The target is the RNA polymerase sigma-D factor of Clostridium, or possibly one domain of it: MTLKEKDKLKEEVVKKYIPLVKYIASRVIIGKTKYVEYEDLVGYGMVGLMDALEKFDESKGMKFSSYASIRIKGSMIDELRKNSPISKGAMDKLNK

The starting binder is an antibody Fv: VH: DVQLQESGPGLVKPSQSLSLTCTVTGYSITNGGFLNWIRQFPGNKLEWMGYIFKYGLTFYNPSLKSRISITRDTSKNQFFLQLNSVTTEDTATYYCAIKIGIKHYWGQGTLVTVSA VL: DIVLTQSPTIMSVSPGEKVTLTCSASSSLSHSRIYWYQQKPGSSPKVWIYSTSNLASGVPARFSGSGSGTSYSLTISSMEAEDAASYFCLQPNFLQSTFGGGTKLELK

Backbone model:
Amino acid sequence: MTLKEKDKLKEEVVKKYIPLVKYIASRVIIGKTKYVEYEDLVGYGMVGLMDALEKFDESKGMKFSSYASIRIKGSMIDELRKNSPISKGAMDKLNK
Amino acid sequence: DVQLQESGPGLVKPSQSLSLTCTVTGYSITNGGFLNWIRQFPGNKLEWMGYIFKYGLTFYNPSLKSRISITRDTSKNQFFLQLNSVTTEDTATYYCAIKIGIKHYWGQGTLVTVSA
Amino acid sequence: DIVLTQSPTIMSVSPGEKVTLTCSASSSLSHSRIYWYQQKPGSSPKVWIYSTSNLASGVPARFSGSGSGTSYSLTISSMEAEDAASYFCLQPNFLQSTFGGGTKLELK
């Protein structure tokens, strides 16, 4: 796959799944606007999406959107834990 | 202490390519920051040009998308701008910048003049 | 695409006067927050206000930021000579960040 073909595939994936990433970011940001920005969460979630695309296994019977949602949210929460001024326990409650 | 320094030719002829380097110290560009290029025209208007992000993911201003390329070399802790097919309207001060959460770090800027 | 409009392009203000700089967005910024940059001649822009209303480190308390939806402002309660500068709003966005056109604030 050429660099140009890889870039075109990236654009198609972003266009298709950015609404899902934004939706998850809008849910995760609730109560956290003081120390994290929405656009940062979108960025973290996009990392999770790219990881999901690489690792998705159709043979396991899960829809990609369901699998990707787990990876997207996980990536957001992992980055929040690294840089949060509040405790891990308090963060876990907020993310529930 | 995060520091950014732009370098490259200050003069480029029309129809050629503009190439700039941002050298970063005090921060590893393999981390999760957004590595941006921004330019400022005569008359002070600012334009975000694009960024490169983790895993080499790039996003560009649609107005530049056919002409712009942003790349990085993690071994040298540098990232790069290439702008193709320049005209005199591309004359501007070019800045590299890194966004890490709410913190924004800017280079001092380098003037690039596009002239015959 | 979001367009940020700052008017007027130049504003002249006497010392001690209250200053209000505006930034209007072409559509609502419900989850995105804006930044304000201050720039003096010969220097790169500096973050002055982040996330709509938070002062960056070292910014005098006479500055404040507010806004929501499509309308945002930076206010100086009492103009000082050192506040003369260009001010830009920025809407950070994962896909495409957008700057306003800027307002040059001059001391009268």
């Amino acid at each position: 796959m050429t660099l140009k073909e890889k870039d075109k595939l990236k654009e198609e994936v972003v266009k298709k799944y950015i609404p899902l990433v934004k939706y998850i970011a809008s849910r995760v940001i609730i109560g956290k606007t003081k120390y994290v920005e929405y656009e940062d969460l979108v960025g973290y979630g996009m990392v999770g999406l790219m990881d999901a695309l690489e690792k998705f296994d159709e043979s396991k019977g899960m829809k990609f959107s369901s699998y990707a949602s787990i990876r997207i949210k996980g990536s957001m929460i992992d980055e929040l834990r690294k840089n949060s001024p509040i405790s891990k326990g308090a963060m876990d409650k907020l993310n529930k | 202490d995060v520091q950014l320094q732009e370098s490259g030719p200050g003069l480029v002829k029309p129809s050629q390519s503009l190439s700039l380097t941002c050298t970063v110290t005090g921060y590893s560009i393999t981390n999760g920051g957004f590595l941006n290029w921004i330019r400022q025209f005569p008359g002070n208007k600012l334009e975000w040009m694009g960024y490169i992000f983790k895993y080499g993911l790039t996003f560009y201003n649609p107005s530049l998308k056919s002409r712009i390329s942003i790349t990085r070399d993690t071994s040298k802790n540098q990232f790069f701008l290439q702008l193709n097919s320049v005209t005199t309207e591309d004359t501007a001060t070019y800045y590299c910048a890194i966004k890490i959460g709410i913190k924004h770090y800017w280079g001092q800027g380098t003037l690039v003049t596009v002239s015959a | 695409d979001i367009v940020l409009t700052q008017s007027p392009t130049i504003m002249s203000v006497s010392p001690g006067e209250k200053v209000t700089l505006t930034c209007s967005a072409s559509s609502s910024l419900s989850h995105s927050r804006i930044y304000w940059y201050q720039q003096k001649p010969g220097s790169s822009p500096k973050v002055w206000i982040y996330s709509t209303s938070n002062l960056a480190s070292g910014v005098p308390a006479r500055f404040s930021g507010s806004g929501s939806g499509t309308s945002y402002s930076l206010t100086i309660s009492s103009m000082e000579a050192e506040d003369a500068a260009s001010y830009f709003c920025l809407q950070p966005n994962f896909l495409q960040s957008t700057f306003g056109g800027g307002t040059k604030l001059e001391l009268k």

Numbering runs sequentially along each chain rather than following an antibody scheme. Binder residues are marked VH or VL, and unmarked residues belong to the target. All structures here are models, so every effect on binding is a prediction, not a measurement.

The site is mostly helical. Val14, Ile18, Val42, Gly43, Tyr44, Met46, Val47 and Met50 form a largely nonpolar surface, with Lys10, Glu11 and Lys15 nearby. A loop from Thr33 to Glu37 leads into Tyr38, Glu39 and Asp40, creating an acidic stretch. At the outset, VH Phe53 and VL Phe94 rest on the nonpolar surface, while VH Lys99 forms a salt bridge with Asp40. Each mutant is compared with the baseline, the best design up to that point.

According to the model, VH G33L probably boosts affinity for the target. Glycine in this CDR-H1 position makes no steady contact, whereas leucine reaches Tyr44. The pose also shifts, bringing VH Phe53 against Met46 and VH Tyr55 against Met50. The added nonpolar packing plausibly outweighs a new, close approach of like charges between VH Lys65 and Lys15. This mutant becomes the baseline.

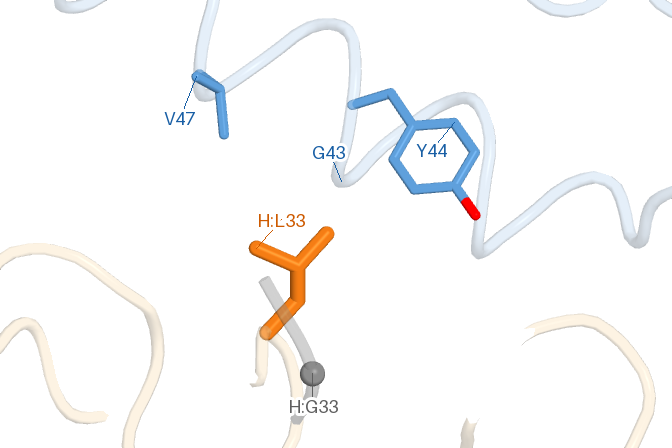
VH G33L near Gly43, Tyr44 and Val47, with the old binder laid onto the new pose, the old side chain gray, the new one orange and target residues blue. In every panel, a dashed line is a polar contact in that particular model; a bond that most other predictions lack is treated as absent in the text.

Put simply, VH I102L is expected to leave the binder sticking just as before. In CDR-H3, isoleucine only grazes the loop from Lys34 to Glu37, and leucine settles against Tyr35. VH Lys65 also moves away from Lys15. Exchanging these similar hydrophobic side chains seems to matter little here, and the baseline stays.

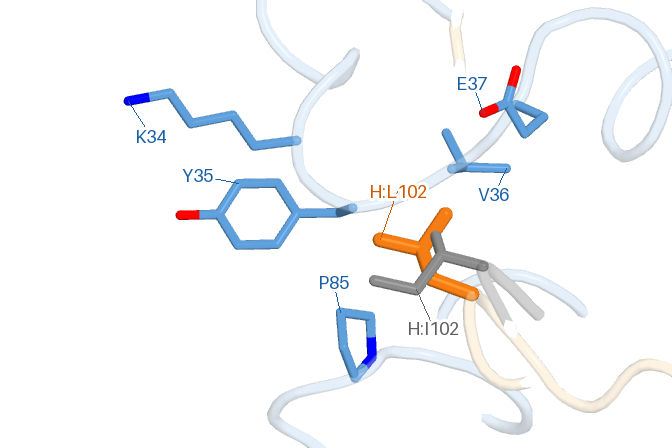
VH I102L beside Lys34, Tyr35, Val36 and Glu37.

Compared with the baseline, the binder carrying VH Y55L shows a predicted gain in affinity. Both side chains lie against Val47 and Met50, but the compact leucine may fit this surface better. Elsewhere, VH Leu33 gains contact with Asp40 and Gly43, and VL Tyr35 hydrogen-bonds to Glu39. In exchange, VL Arg33 leaves Tyr38 and the VL Phe94 backbone loses its hydrogen bond to Glu39. The edit is carried forward.

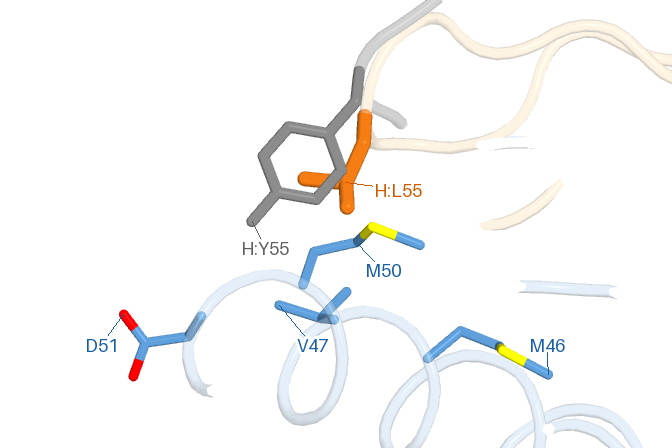
VH Y55L in CDR-H2, with Met46, Val47, Met50 and Asp51.

If VH I102W, VL Y50K and VL S51Y go ahead together, the baseline is predicted to remain the better binder. The new contacts look attractive: tryptophan spreads over Lys34, Tyr35 and Glu37, lysine pairs with Glu37, and tyrosine meets Tyr38 and bonds to its backbone. However, VL Tyr50 and VL Asn54 no longer hydrogen-bond to the backbones of Lys34 and Thr33, respectively. Losing that grip on the loop may explain the result, though no single edit can be blamed. The set is dropped.

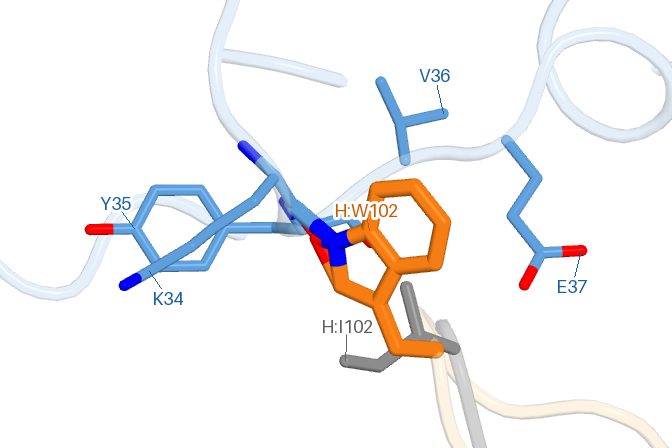
VH I102W with Lys34, Tyr35, Val36 and Glu37.

The model suggests that VH L57K, VH K99Y and VL H31K together lower affinity sharply. In the baseline, VH Leu57 touches Lys10, VH Lys99 forms salt bridges with Glu37 and Asp40, and VL His31 rests on Tyr38. The mutant cannot be placed reliably, so its contacts are unknown. Removing a positive charge from the acidic stretch and adding one near Lys10 are both plausible liabilities. None of these edits is kept.

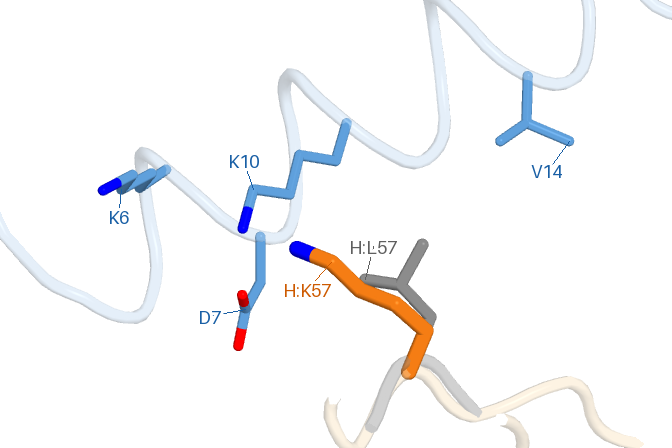
VH L57K near Asp7, Lys10 and Val14, with the mutant laid onto the earlier design's pose.

With VL S32D, the binder is expected to hold the target about as tightly as before. Serine in this CDR-L1 position only brushes Tyr38 and Glu39. Aspartate forms a salt bridge with Lys22 but also sits close to the negative Glu39, which loses its hydrogen bond from VL Tyr35. Attraction and repulsion may roughly cancel, and the baseline is unchanged.

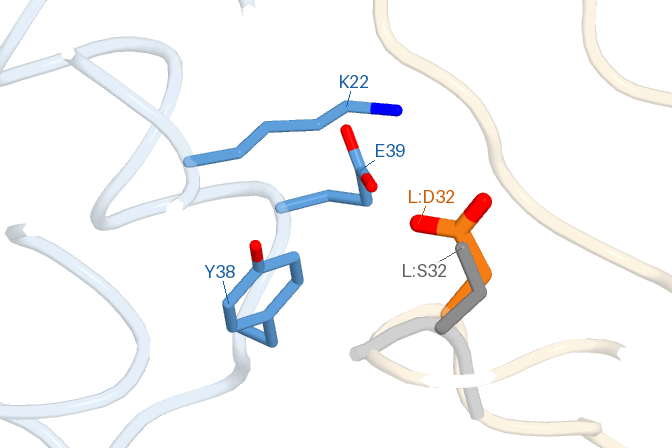
VL S32D among Lys22, Tyr38 and Glu39.

Relative to the baseline, the VH L55K mutant shows a computed loss of affinity. Lysine retains contact with Met50, forms a salt bridge with Glu54 and makes a backbone hydrogen bond to Lys10. But it gives up Val47, which VH Lys54 now touches, and VH Leu33 slips off Asp40 and Gly43. The polar gains apparently cannot replace a snug hydrophobic fit, so leucine stays.

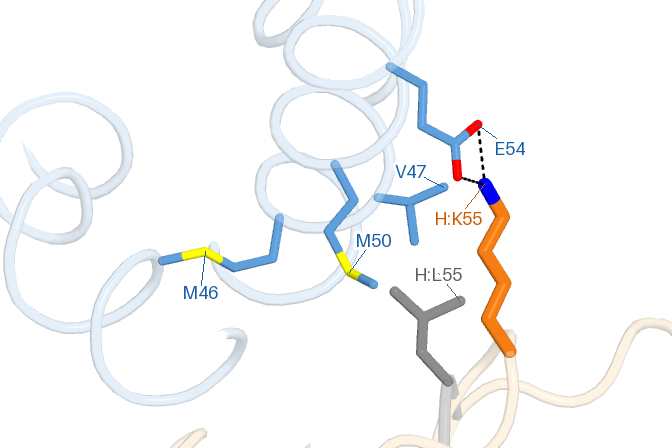
VH L55K with Met46, Val47, Met50 and Glu54.

Should VH K54L be introduced, the mutant is predicted to match the baseline. Neither lysine nor leucine does more than skim Val47, and Glu39 simply trades a hydrogen bond from VL Tyr35 for one from the VL Phe94 backbone. A hydrophobic side chain presumably offers little when it remains so exposed. The edit is not adopted.

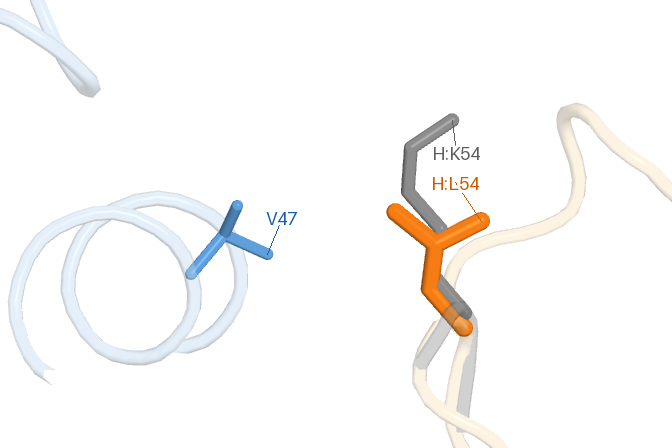
VH K54L near Val47.

In the model, VH F34H, VL Y35D and VL P92K jointly appear to weaken binding. VH Phe34 and VL Pro92 both lie against Glu39. The replacement histidine makes no steady contact, while the lysine pairs with Glu37. Where VL Tyr35 hydrogen-bonds to Glu37 and Glu39, aspartate puts a negative charge beside Glu37, and VH His104 also loses its bond to that residue. Repulsion and lost packing are possible causes, but the edits cannot be separated. The baseline stands.

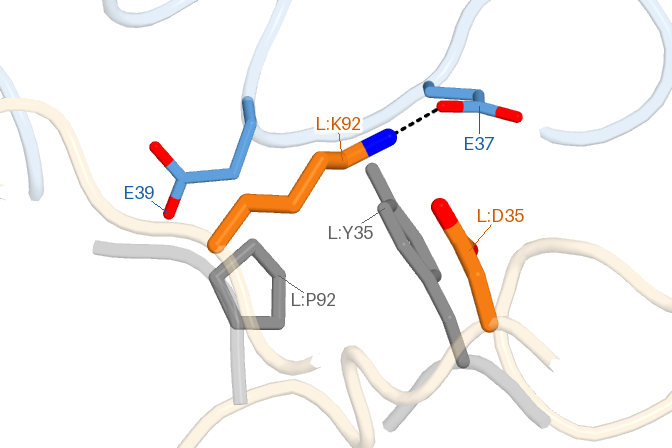
VL Y35D and VL P92K with Glu37 and Glu39.

Together, VH K99R and VH I102L are expected to make the binder stick more tightly. Lysine divides its charge between Glu37 and Asp40, whereas arginine pairs with Asp40 alone, and its flat guanidinium group is well suited to a carboxylate. Leucine extends the packing at VH position 102 from Tyr35 to Val36 and Glu37. The neutral result for VH I102L on an earlier baseline points toward arginine, but the two may cooperate. Both enter the baseline.

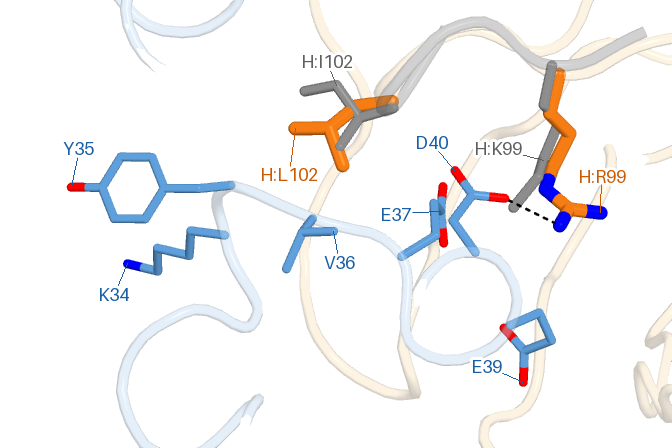
VH K99R and VH I102L with Tyr35, Val36, Glu37, Glu39 and Asp40.

Against this baseline, the binder carrying VH L57P, VH T58Y and VL L95Y shows a large predicted loss of affinity. Proline gives up the packing of VH Leu57 on Asp7 and Lys10. Tyrosine at VH position 58 stays as peripheral as threonine, and tyrosine at VL position 95 keeps Ile18 but loses Lys15. VH Leu55 also leaves Met50, and new polar contacts with Glu11, Glu37 and Glu39 fail to compensate. Proline may distort CDR-H2, although that effect is not isolated. All three edits are discarded.

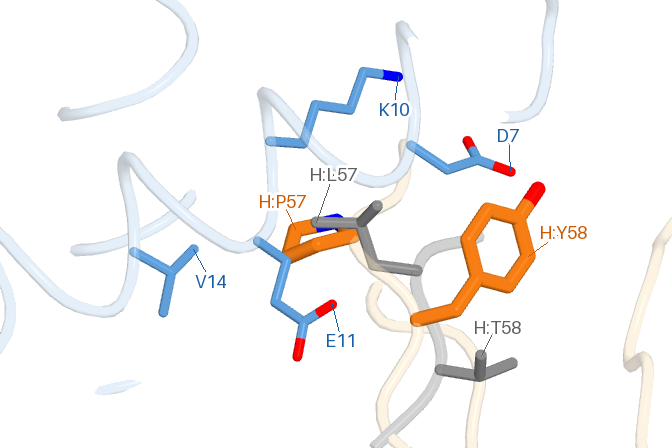
VH L57P and VH T58Y near Asp7, Lys10, Glu11 and Val14.

If VL P92F is made, the baseline is expected to bind better than the mutant. Proline and phenylalanine both sit against Glu39, so the contacts do not explain the difference. Proline may help shape CDR-L3, or the space may suit a small residue. It is retained.

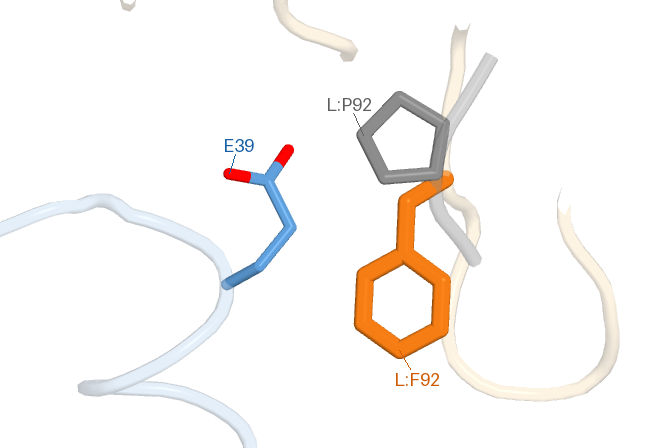
VL P92F beside Glu39.

By the model's estimate, VH R99L probably lowers affinity a great deal. The salt bridge with Asp40 disappears, and leucine finds no steady partner. The pose shifts, pulling VH Leu33 off Asp40 and Gly43 and VH Phe34 off Glu39. A new hydrogen bond from the VH Gly101 backbone to Asp40 does not make up the loss. This single edit suggests that the positive charge anchors the interface, and arginine stays.

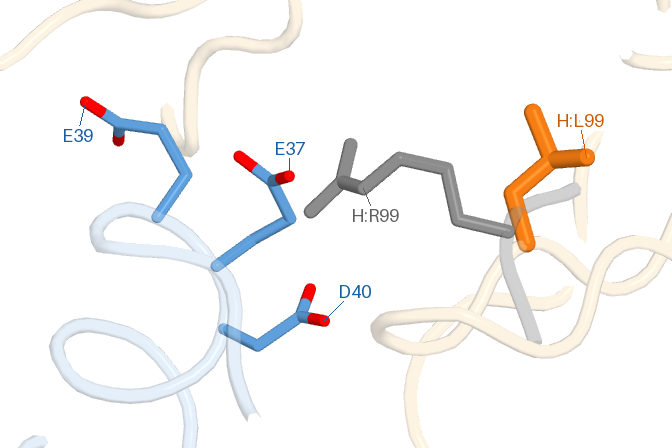
VH R99L with Glu37, Glu39 and Asp40.

Combining VH G32V, VL S32D and VL Y35P is predicted to tighten the binder's hold. The contacts offer no clear reason. VH position 32 makes no steady contact before or after, the aspartate only grazes Tyr38, and proline forfeits the hydrogen bonds of VL Tyr35 to Glu37 and Glu39. VH Phe34 and VH Leu102 also lose some packing. Valine and proline might restrict the binder's loops favorably, but no edit can be credited individually. All three are carried forward.

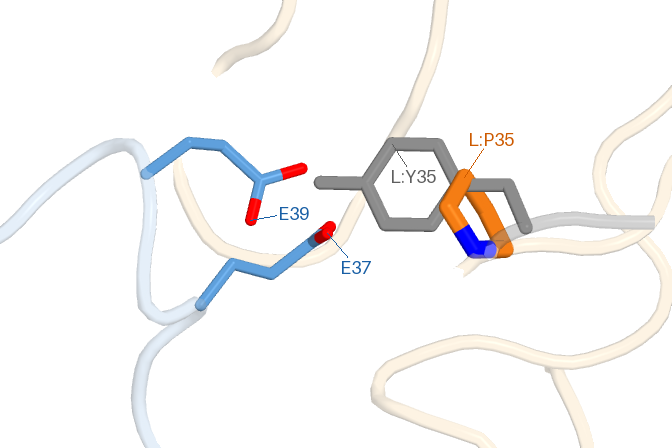
VL Y35P near Glu37 and Glu39.

Set beside the baseline, the VL R33I mutant shows essentially no change in computed affinity. Arginine and isoleucine both lean on Tyr38, which suggests that this contact depends on the hydrocarbon portion of the side chain more than on charge. The baseline keeps arginine.

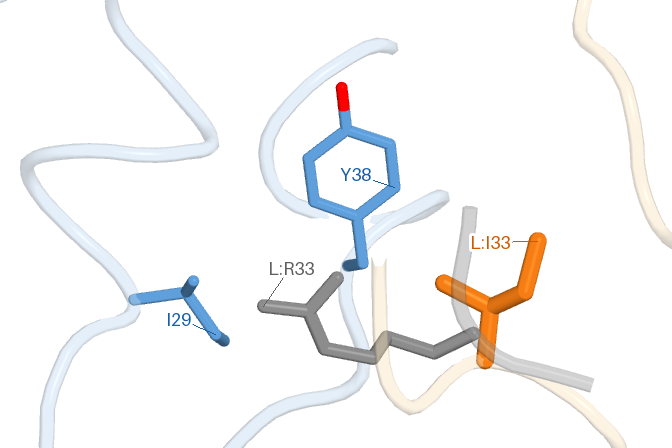
VL R33I with Ile29 and Tyr38.

If VH L33M goes ahead, the mutant is expected to bind about as well as the baseline. Methionine preserves leucine's packing on Gly43 and Tyr44 while losing the contact with Asp40. Either hydrophobic side chain seems able to fill this space, and leucine remains.

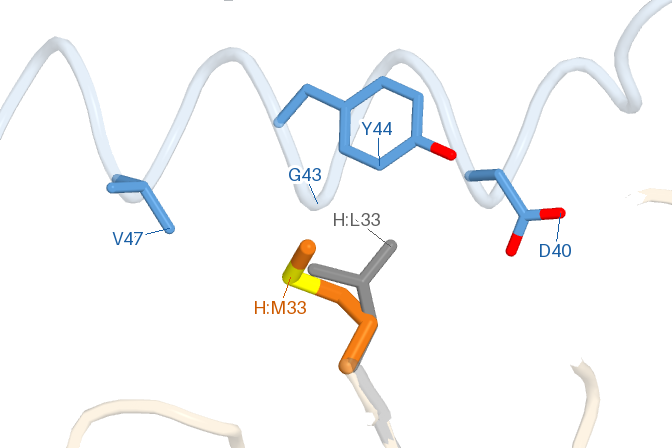
VH L33M with Asp40, Gly43, Tyr44 and Val47.

The best design overall carries VH G32V, G33L, Y55L, K99R and I102L, together with VL S32D and Y35P. It is predicted to bind far better than the starting Fv, and its interface is modeled with confidence.

Its sequences are: VH: DVQLQESGPGLVKPSQSLSLTCTVTGYSITNVLFLNWIRQFPGNKLEWMGYIFKLGLTFYNPSLKSRISITRDTSKNQFFLQLNSVTTEDTATYYCAIRIGLKHYWGQGTLVTVSA VL: DIVLTQSPTIMSVSPGEKVTLTCSASSSLSHDRIPWYQQKPGSSPKVWIYSTSNLASGVPARFSGSGSGTSYSLTISSMEAEDAASYFCLQPNFLQSTFGGGTKLELK

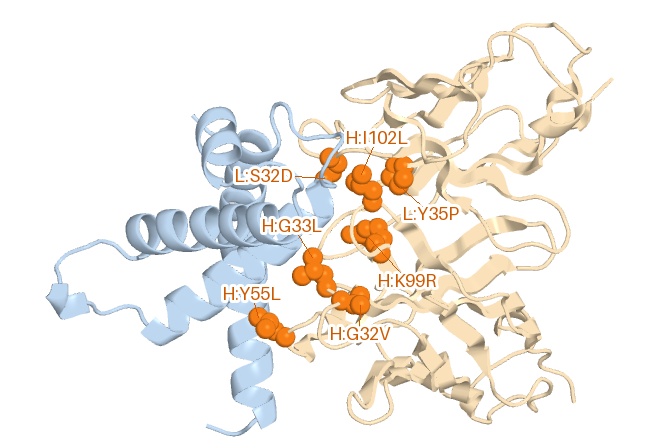
The whole final complex, with the target pale blue, the binder pale orange and side chains that differ from the start shown as orange spheres.

For this target, the predictions favor hydrophobic coverage of the helical surface alongside a positive charge at Asp40. The clearest preferences are leucine or methionine at VH position 33 against Gly43 and Tyr44, leucine at VH position 55 against Val47 and Met50, and a basic residue at VH position 99, with arginine in the best design. VH Phe53, VH Phe59 and VL Phe94 complete the nonpolar coverage, though they are never varied. Around the edge, VH Leu57 meets Asp7 and Lys10, VH Leu102 rests on Tyr35 and Val36, VH His104 bonds to Glu37, and VL Tyr50 and VL Asn54 hold the backbone of the target's loop.

The predictions disfavor leucine at VH position 99, lysine at VH position 55 and phenylalanine in place of VL Pro92. Replacing VH Leu57 or VL Tyr50, or putting an acid beside Glu37, also calls for caution, although that evidence comes only from combined edits. VH position 54 and VL positions 32 and 33 appear more tolerant. An added salt bridge does not by itself improve predicted binding here, especially when it comes at the expense of existing packing.